Substitutions in an 83-residue minibinder against a bacterial pseudouridine synthase

The target was a pseudouridine synthase from Myxococcota, an enzyme of the family that converts uridine in RNA to pseudouridine. The chain studied may be a single domain of it.

Target sequence: MGEVGAQESAGLAGRAEAEHGEVEVHDDLVHDEQGRPFIEFELEVGSGSEGHRLDRFLSLRFTRLSRNRVHKMLAAGGVRCRSSGRVLRKNSLRVRTGQVLVIRRPAPVEPPVVLDYSVLHRDEQVLVLDKPANLPVHPSARYHRNTLTALMRRRLGPGHGWEMAHRLDRETSGVIVFGRRGGSGPALKGSFFRREVDKHYLALCSGRFEGARTIDIPLGPARGSQILIKVGRRELDDGGQRAQTAVEVVAGGEFRGQPISLVSCRPRTGRTHQIRVHMALIGHPLIGDKLYATSEQEFLDVVERGQPVAELEARLGLWRHALHARSLTLPHPQTGERVCFTAPWPAELGEILALPGDPPGG
Starting binder sequence: SKDEKIEQLFYLFGTDVMTMLEMVLIEEEFVENFARLAGVTKEEFLEYLEELLEIYEMAESVDESDKEEILDAIERIMEILRR

A model of the two together, with the target as the first chain:
Amino acid sequence: MGEVGAQESAGLAGRAEAEHGEVEVHDDLVHDEQGRPFIEFELEVGSGSEGHRLDRFLSLRFTRLSRNRVHKMLAAGGVRCRSSGRVLRKNSLRVRTGQVLVIRRPAPVEPPVVLDYSVLHRDEQVLVLDKPANLPVHPSARYHRNTLTALMRRRLGPGHGWEMAHRLDRETSGVIVFGRRGGSGPALKGSFFRREVDKHYLALCSGRFEGARTIDIPLGPARGSQILIKVGRRELDDGGQRAQTAVEVVAGGEFRGQPISLVSCRPRTGRTHQIRVHMALIGHPLIGDKLYATSEQEFLDVVERGQPVAELEARLGLWRHALHARSLTLPHPQTGERVCFTAPWPAELGEILALPGDPPGG
Amino acid sequence: SKDEKIEQLFYLFGTDVMTMLEMVLIEEEFVENFARLAGVTKEEFLEYLEELLEIYEMAESVDESDKEEILDAIERIMEILRR
């Protein structure tokens, strides 16, 4: 019974939801006089570091950085003494207990995302969100602030105690489940690992897909692709991993004068890009898929020749791949009862093809 | 710039460094192929990855457990790329 979560979000959204302890987190970057953003934080020198060389002190804090990187940080003027304001460039300077060092570097420019989410369900042990497309779940490459987990930290506060049980691709929308760190989190992750979760996706694919089919094709880094980093068919004895997706047609439609289909996808495994690759391999690539619904030359034109991504998106007719995590059914980690969480069909996909029974425009 | 090329490829690939590590564990040449496709040298890609380590070491927007997982993945990718 999901009525409690639905009633709370529907009946209380205008009053009680605003007062339930969501924390507004302001931008924590510092800016110089020209408005340029920086990552900055402070390190206090403890008694255990008294008299250490500055470069050693920093290396002990930044254990994964090479000595050369620490030296570059100092040479670039990224370290100053808070009390005096002096930039500390000399590797061999000796630090003293009680000194506070301010470490600063330019903040990377992050690509824009849809920086939002909705809450589908929350109880003591389970948090379920509706993730929009174009929002990475987890930090990656330059995405460290423009992610779902960073947004959760800003809205719920540091130490909120939720950890993800699974992931979705950046452009995949829908249901994503979190458990309590040190509590339900491991149980939820275990349910995904043991295939105790019924995963149901909806997708828009090219062409007329008919009936039902189980795709059982192992996957891994593709052989023979000019792109060389594409996921594709990869046999088990060549390092590929077993992958299985059940697919069934839900409805047919048309997009830009070409037939399309709405399909129900139920993956029984969770391999990288699995539904996207599987659908492409059987001749029904997902609408809007920049990697699997484009020719290799179109992809290379962007990557190697600098053709704008916006031109590719215009040709595809959609800025995202049309894949939505519609529902998850799983055993509740506290009660053991199977519960189902559902995310609504995104408006941008509904404009291409509405779900059967959904109101138009709604 | 070289960073823009690398980042555009990450954007188009649509995944994170954890997924890159997964692919590298299947096919070690994946990381060199990624650098080649981005049009950067091995050394340029290593420099990008070490800058990423610096960013994540300093980032307060990332929970400590996530940070450690990401830092470990980056280091493992760098080790394979150096071979």
């Amino acid at each position: 019974m999901g009525e409690v979560g639905a009633q709370e979000s529907a009946g209380l959204a205008g009053r009680a939801e605003a007062e339930h302890g969501e924390v507004e987190v302001h931008d924590d970057l510092v800016h110089d006089e020209q408005g340029r953003p920086f990552i900055e934080f402070e390190l206090e020198v403890g008694s255990g570091s008294e008299g250490h060389r500055l470069d050693r002190f920093l290396s002990l804090r930044f254990t994964r950085l090479s000595r050369n990187r620490v030296h570059k940080m100092l040479a670039a003027g990224g370290v100053r003494c808070r009390s005096s304001g002096r930039v500390l460039r000399k590797n061999s300077l000796r630090v003293r207990t009680g000194q506070v060092l301010v470490i600063r570097r330019p903040a990377p420019v992050e690509p824009p995302v849809v920086l939002d989410y909705s809450v589908l369900h929350r109880d003591e042990q389970v948090l379920v969100l509706d993730k929009p497309a174009n929002l990475p779940v987890h930090p990656s490459a330059r995405y460290h602030r423009n992610t779902l987990t960073a947004l959760m930290r800003r809205r719920l506060g540091p130490g909120h105690g939720w950890e993800m049980a699974h992931r979705l691709d950046r452009e995949t929308s829908g249901v994503i489940v979190f458990g309590r760190r040190g509590g339900s989190g491991p149980a939820l992750k275990g349910s995904f690992f043991r295939r105790e979760v019924d995963k149901h996706y909806l997708a828009l694919c090219s062409g007329r897909f008919e009936g039902a089919r189980t795709i059982d094709i192992p996957l891994g880094p593709a052989r023979g692709s000019q792109i060389l980093i594409k996921v594709g068919r990869r046999e088990l004895d060549d390092g590929g991993q077993r992958a299985q997706t059940a697919v069934e047609v839900v409805a047919g439609g048309e997009f830009r004068g070409q037939p399309i289909s709405l399909v129900s996808c139920r993956p029984r495994t969770g391999r990288t890009h699995q539904i996207r690759v599987h659908m492409a391999l059987i001749g029904h690539p997902l609408i809007g898929d920049k990697l699997y619904a484009t020719s290799e030359q179109e992809f290379l034109d962007v990557v190697e020749r600098g053709q704008p991504v916006a031109e590719l998106e215009a040709r595809l007719g959609l800025w995202r791949h049309a894949l939505h995590a519609r529902s998850l059914t799983l055993p509740h980690p506290q009660t053991g009862e199977r519960v189902c969480f559902t995310a609504p069909w995104p408006a941008e996909l509904g404009e291409i093809l509405a779900l059967p029974g959904d109101p138009p425009g709604g | 710039s070289k960073d823009e090329k690398i980042e555009q490829l990450f954007y188009l690939f649509g995944t994170d460094v954890m997924t890159m590590l997964e692919m590298v564990l299947i096919e070690e040449e994946f990381v060199e192929n990624f650098a080649r496709l981005a049009g950067v040298t091995k050394e340029e890609f290593l420099e990008y990855l070490e800058e990423l380590l610096e960013i994540y070491e300093m980032a307060e927007s990332v929970d400590e457990s996530d940070k450690e997982e990401i830092l470990d993945a980056i280091e493992r990718i760098m080790e394979i790329l150096r071979r």

All structures, and all gains, losses and ties reported here, were computed; none was measured.

The modelled site on the target combined three kinds of surface. A greasy patch was formed by I227, I229, L291, F299, V302, V303 and V309. A loop from H138 to Y143 offered backbone groups and small side chains. Around these lay many arginines, including R64, R69, R105, R142, R153 and R167. The starting binder, a bundle of five helices, set L9, L12 and F13 of helix 1 against the greasy patch, while helix 3 lay near P221, L228 and I229. Helices 4 and 5 carried acidic residues that faced the arginines.

1. The first mutant carried Q8→L in helix 1. Q8 of the parent sequence lay at the edge of the greasy patch, only grazing V302, V303 and V309 of the target. The substitution was predicted to leave the binder better able to bind, and L8 was carried forward. L8 rested against V302. A likely reason is that a nonpolar side chain suits this valine-rich surface better than a polar amide.

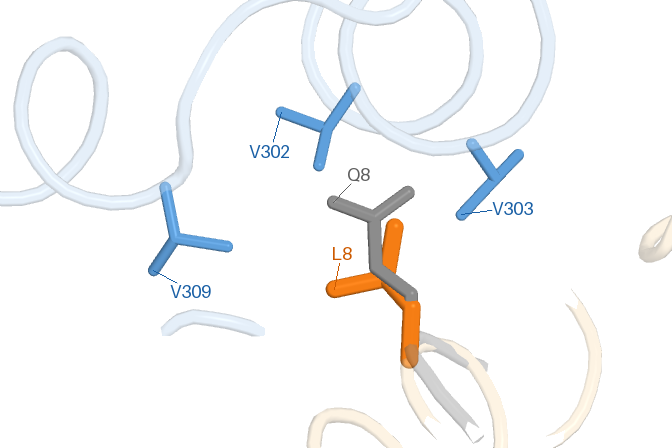
Close-up of Q8→L in the binder, with V302, V303 and V309 of the target in blue, the old side chain in gray and the new one in orange. Each close-up shows one of several predicted models, with close polar atoms joined by dashes; the text goes by what most predictions agree on, which may be fewer bonds.

2. The next mutant carried F34→V in helix 3, where F34 packed against I229 of the target. The F34→V variant was predicted to associate with the target less readily than the parent sequence, which was kept. V34 made only slight contact with I229, and nearby F30 lost its contact with P221. The smaller side chain probably filled less of the space beside I229.

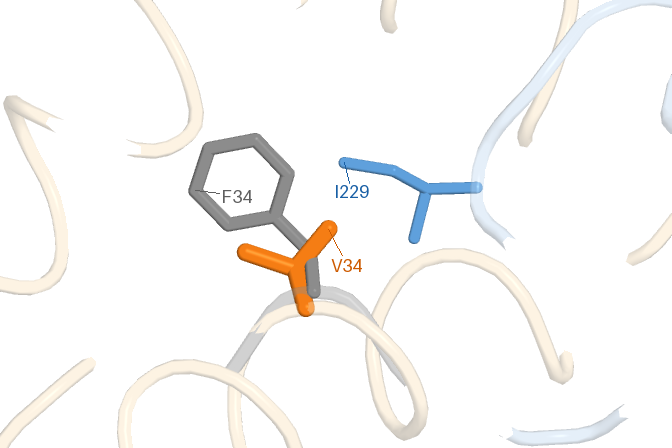
Close-up of F34→V in the binder, with I229 of the target drawn.

3. In helix 2, M23→V was introduced. M23 had packed against P221 of the target. The substitution was a predicted loss for binding, and M23 was retained. V23 only brushed P221, V231 and T272, and the neighbouring I26 and E27 also lost their packing on P221. New contacts from V24 and E29 did not offset this in the prediction. The shorter side chain may have reached the surface less well.

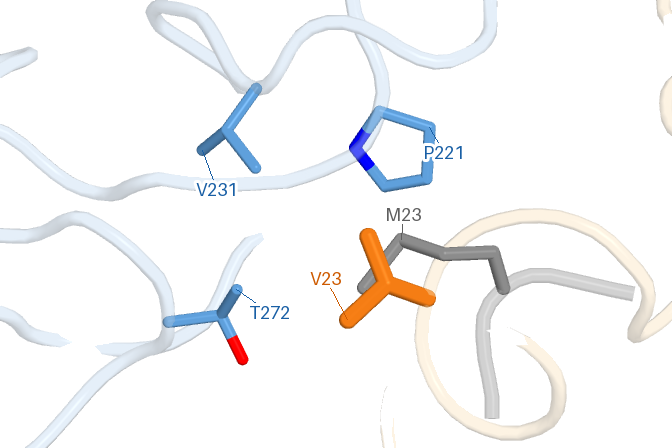
Close-up of M23→V in the binder, with P221, V231 and T272 of the target drawn.

4. The E7→K mutant reversed a charge in helix 1, where E7 had packed against R142 of the target and formed a salt bridge with it. The variant was predicted to leave the binder less able to bind, so E7 stayed. K7 packed against P111 and Y143 instead. The loss is consistent with removing an attractive charge pair and placing a positive side chain in an arginine-rich region.

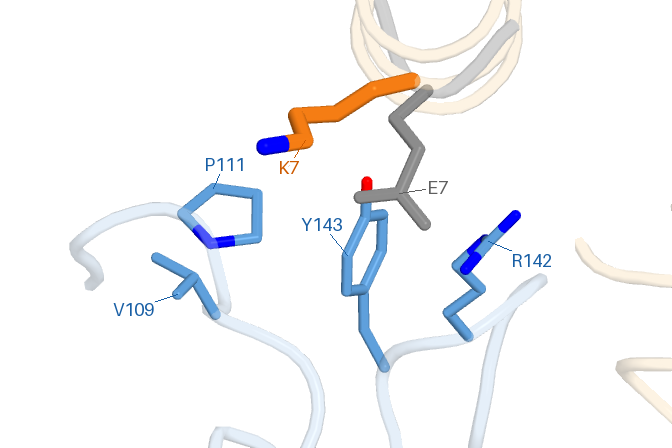
Close-up of E7→K in the binder, with V109, P111, R142 and Y143 of the target drawn.

5. In helix 4, Y48→E replaced an aromatic residue that made light contact with A141 and R142 of the target. The mutant was predicted to associate less readily than the parent sequence, and Y48 was kept. E48 gained a salt bridge with R142, while E57 of the binder lost its own with R61. The new charge pair evidently did not compensate in the prediction, perhaps because the broad aromatic surface was gone.

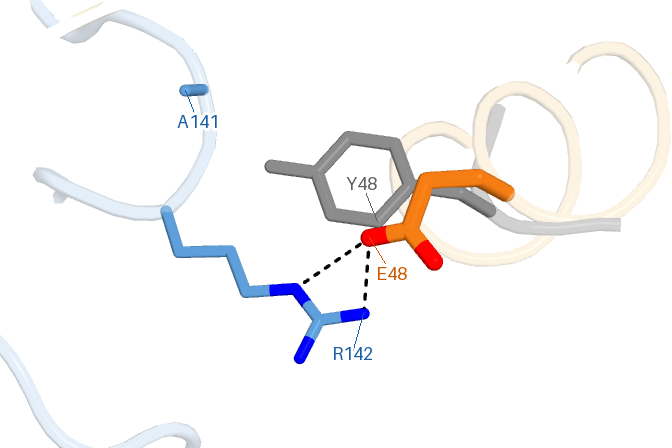
Close-up of Y48→E in the binder, with A141 and R142 of the target drawn.

6. The E51→Y mutant also altered helix 4. E51 had formed a salt bridge with R105 of the target. The substitution was a predicted non-event for binding, and the parent sequence was left unchanged. Y51 gave up the charge pair but hydrogen-bonded to the backbone of P106. One polar interaction may roughly have replaced another, although several contacts elsewhere also changed.

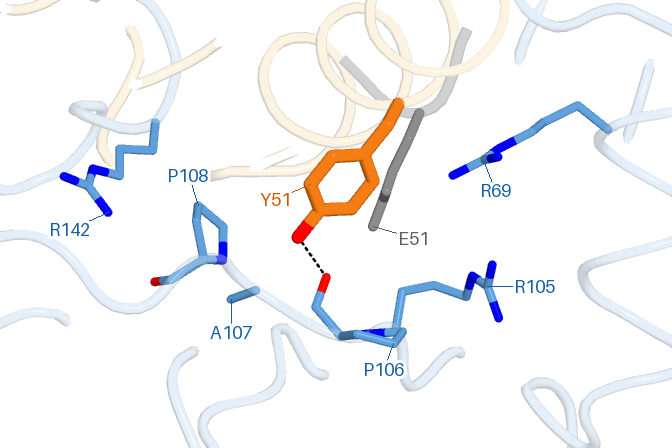
Close-up of E51→Y in the binder, with R69, R105, P106, A107, P108 and R142 of the target drawn.

7. L37→F enlarged a side chain in helix 3 that had packed against I227 of the target. The variant was predicted to leave the binder less able to bind, and L37 was retained. F37 nevertheless touched more of the target, packing against Q226, I227, I229 and L300. The contact list therefore does not explain the loss; the bulkier ring may have fitted at a cost that contacts alone do not show.

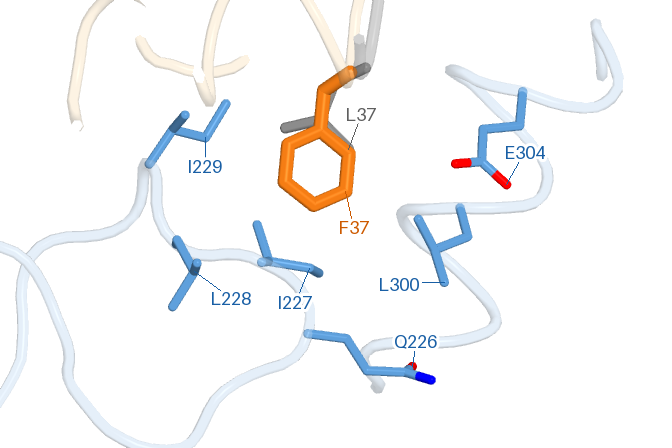
Close-up of L37→F in the binder, with Q226, I227, L228, I229, L300 and E304 of the target drawn.

8. Position 48 was revisited with Y48→Q, again replacing the tyrosine that lightly touched A141 and R142 of the target. This mutant was predicted to associate far less readily than the parent sequence, and Y48 remained. Q48 kept no lasting contact with the target. Like glutamate, glutamine lacks an aromatic ring, which may be the shared fault; unlike glutamate, it formed no salt bridge with R142.

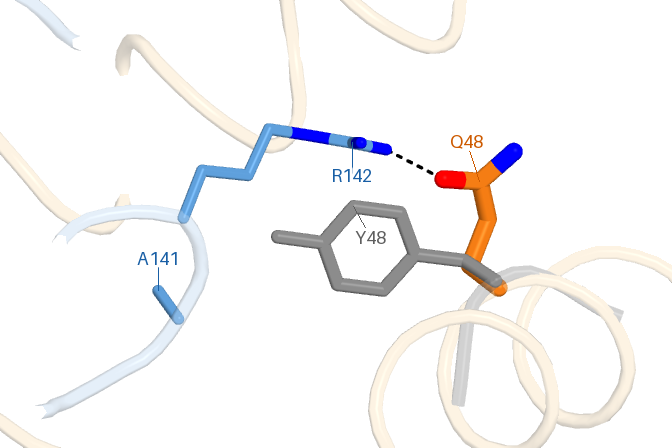
Close-up of Y48→Q in the binder, with A141 and R142 of the target drawn.

9. A73→M was placed in helix 5, at a residue with no lasting contact with the target. The substitution was a predicted loss for binding, and A73 was kept. M73 of the binder did not reach the target either. The small contact changes elsewhere were mixed and leave the result unexplained.

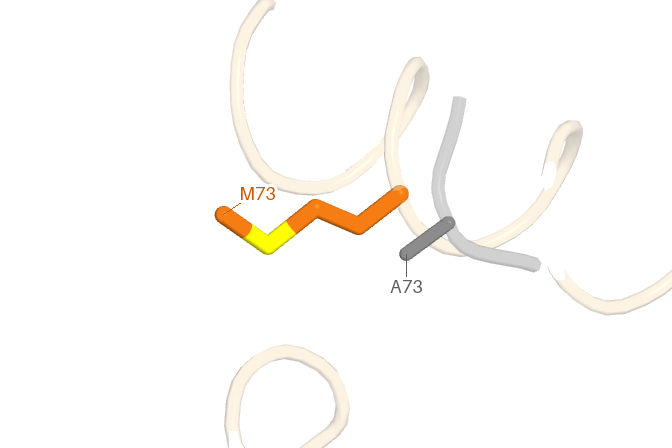
Close-up of A73→M in the binder, where no target residue lies close enough to be drawn.

10. The F30→N mutant replaced an aromatic residue in helix 3 that had packed against P221, L228 and I229 of the target. The variant was predicted to leave the binder better able to bind, and N30 was carried forward together with L8. N30 kept only the contact with I229, but the whole binder shifted. E7 exchanged its salt bridge with R142 for hydrogen bonds to S140 and the backbone of A141, and E4 packed against R142. The gain may therefore stem from the new placement rather than from contacts made by N30 itself.

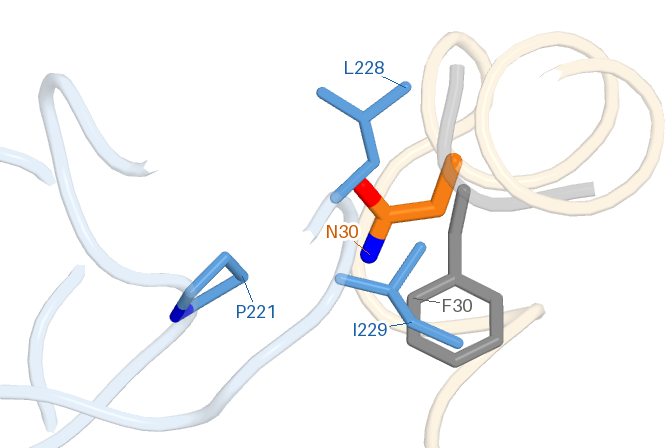
Close-up of F30→N in the binder, with P221, L228 and I229 of the target drawn.

11. N33→L was then tested in helix 3, where N33 packed against L228 of the target. This mutant was predicted to associate far less readily than the parent sequence, and N33 was retained. L33 still packed against L228, so the local contact does not account for the large loss. E7 returned to its salt bridge with R142 and lost its hydrogen bonds to S140 and the A141 backbone, which suggests that the favored placement was disturbed.

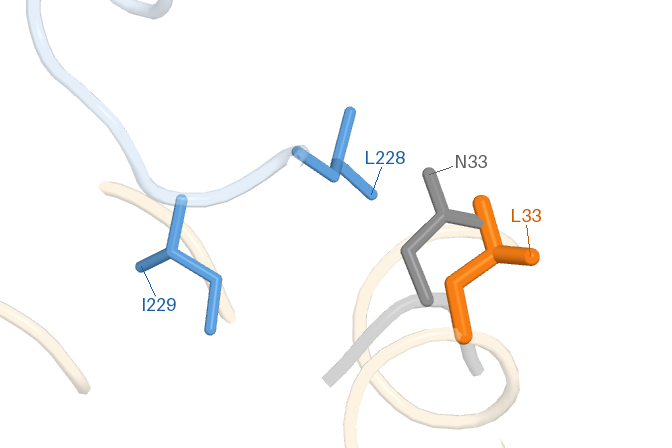
Close-up of N33→L in the binder, with L228 and I229 of the target drawn.

12. E50→K reversed a charge in helix 4, where E50 had only light contact with L65 and R69 of the target. The substitution was a predicted non-event for binding, and E50 stayed. K50 had no lasting contact with the target. With so little contact at the outset, there was probably little to lose.

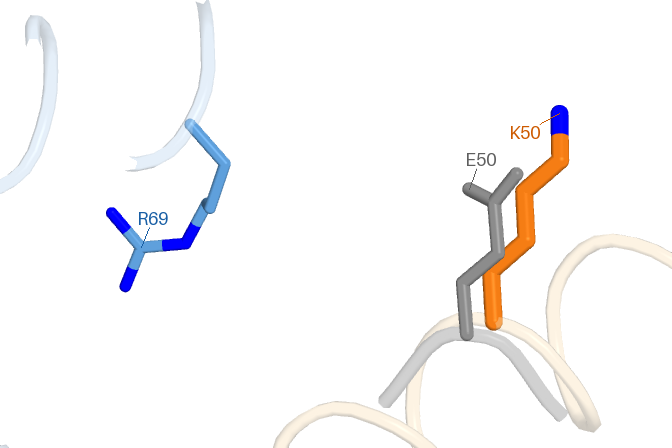
Close-up of E50→K in the binder, with R69 of the target drawn.

13. M58→V shortened a side chain in helix 4 that had packed against F41, F62, M73 and I103 of the target. The variant was predicted to leave the binder less able to bind, and M58 was kept. V58 retained only F62, and E7 and E4 also lost contacts. The shorter side chain probably could not cover the same nonpolar surface.

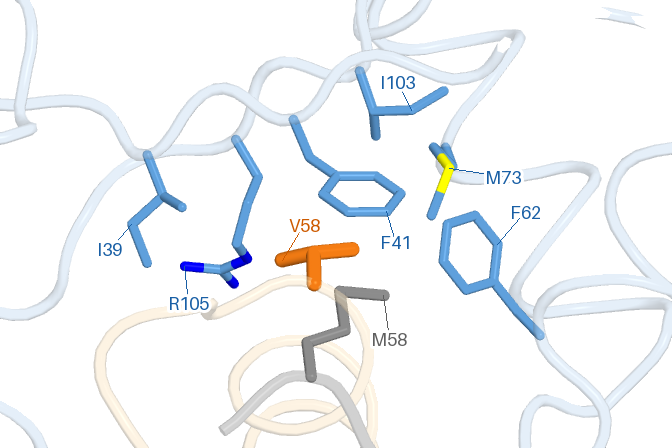
Close-up of M58→V in the binder, with I39, F41, F62, M73, I103 and R105 of the target drawn.

14. E64→Q removed a negative charge at the start of helix 5, from a residue with no lasting contact with the target. The mutant was predicted to associate as readily as the parent sequence, which was left unchanged. Q64 made no lasting contact either, in keeping with a position that contributes little directly.

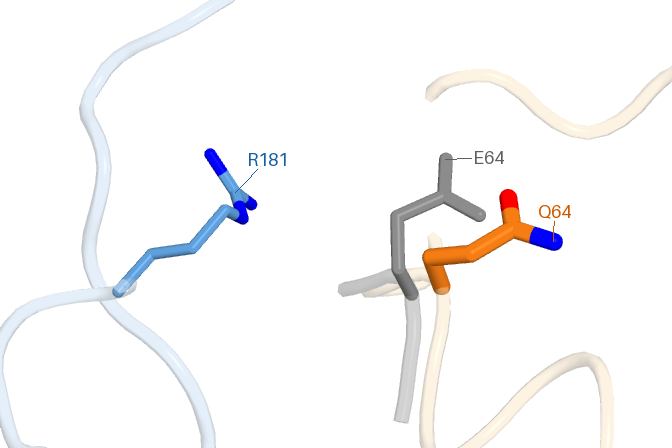
Close-up of E64→Q in the binder, with R181 of the target drawn.

The best predicted binder was thus the starting sequence with Q8→L and F30→N.

Final binder sequence: SKDEKIELLFYLFGTDVMTMLEMVLIEEENVENFARLAGVTKEEFLEYLEELLEIYEMAESVDESDKEEILDAIERIMEILRR

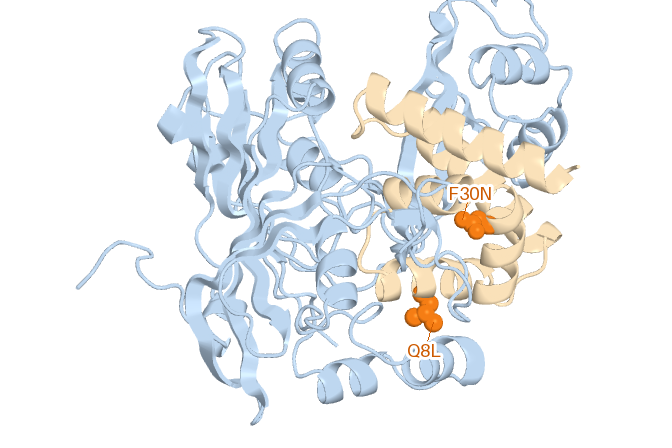
The whole final complex, with the target in pale blue, the binder in pale orange and the side chains that differ from the start, L8 and N30, as orange spheres.

For this target, the predictions favor nonpolar side chains of fitting size over the greasy surfaces. Leucine at 8 suits the V302 region, and phenylalanine at 34 suits I229. Methionine was preferred to valine at 23, near P221 and T272, and at 58, in the pocket around F41, F62, M73 and I103. More bulk or grease is not always better: L37→F and N33→L were both predicted to weaken binding despite keeping contact with the target. Asparagine is favored at 30, though perhaps through the shift in placement.

Near R142 and the S140–A141 loop, the predictions favor glutamate at 7 and tyrosine at 48; lysine at 7, and glutamate or glutamine at 48, are best avoided. The acidic residues E68, D72 and E75 face R64 in the final model and look worth keeping, although they were not tested. Positions 50, 51 and 64 tolerated the single substitution tried at each, so they appear freer to change. Alanine is preferred to methionine at 73, for reasons the contacts do not reveal.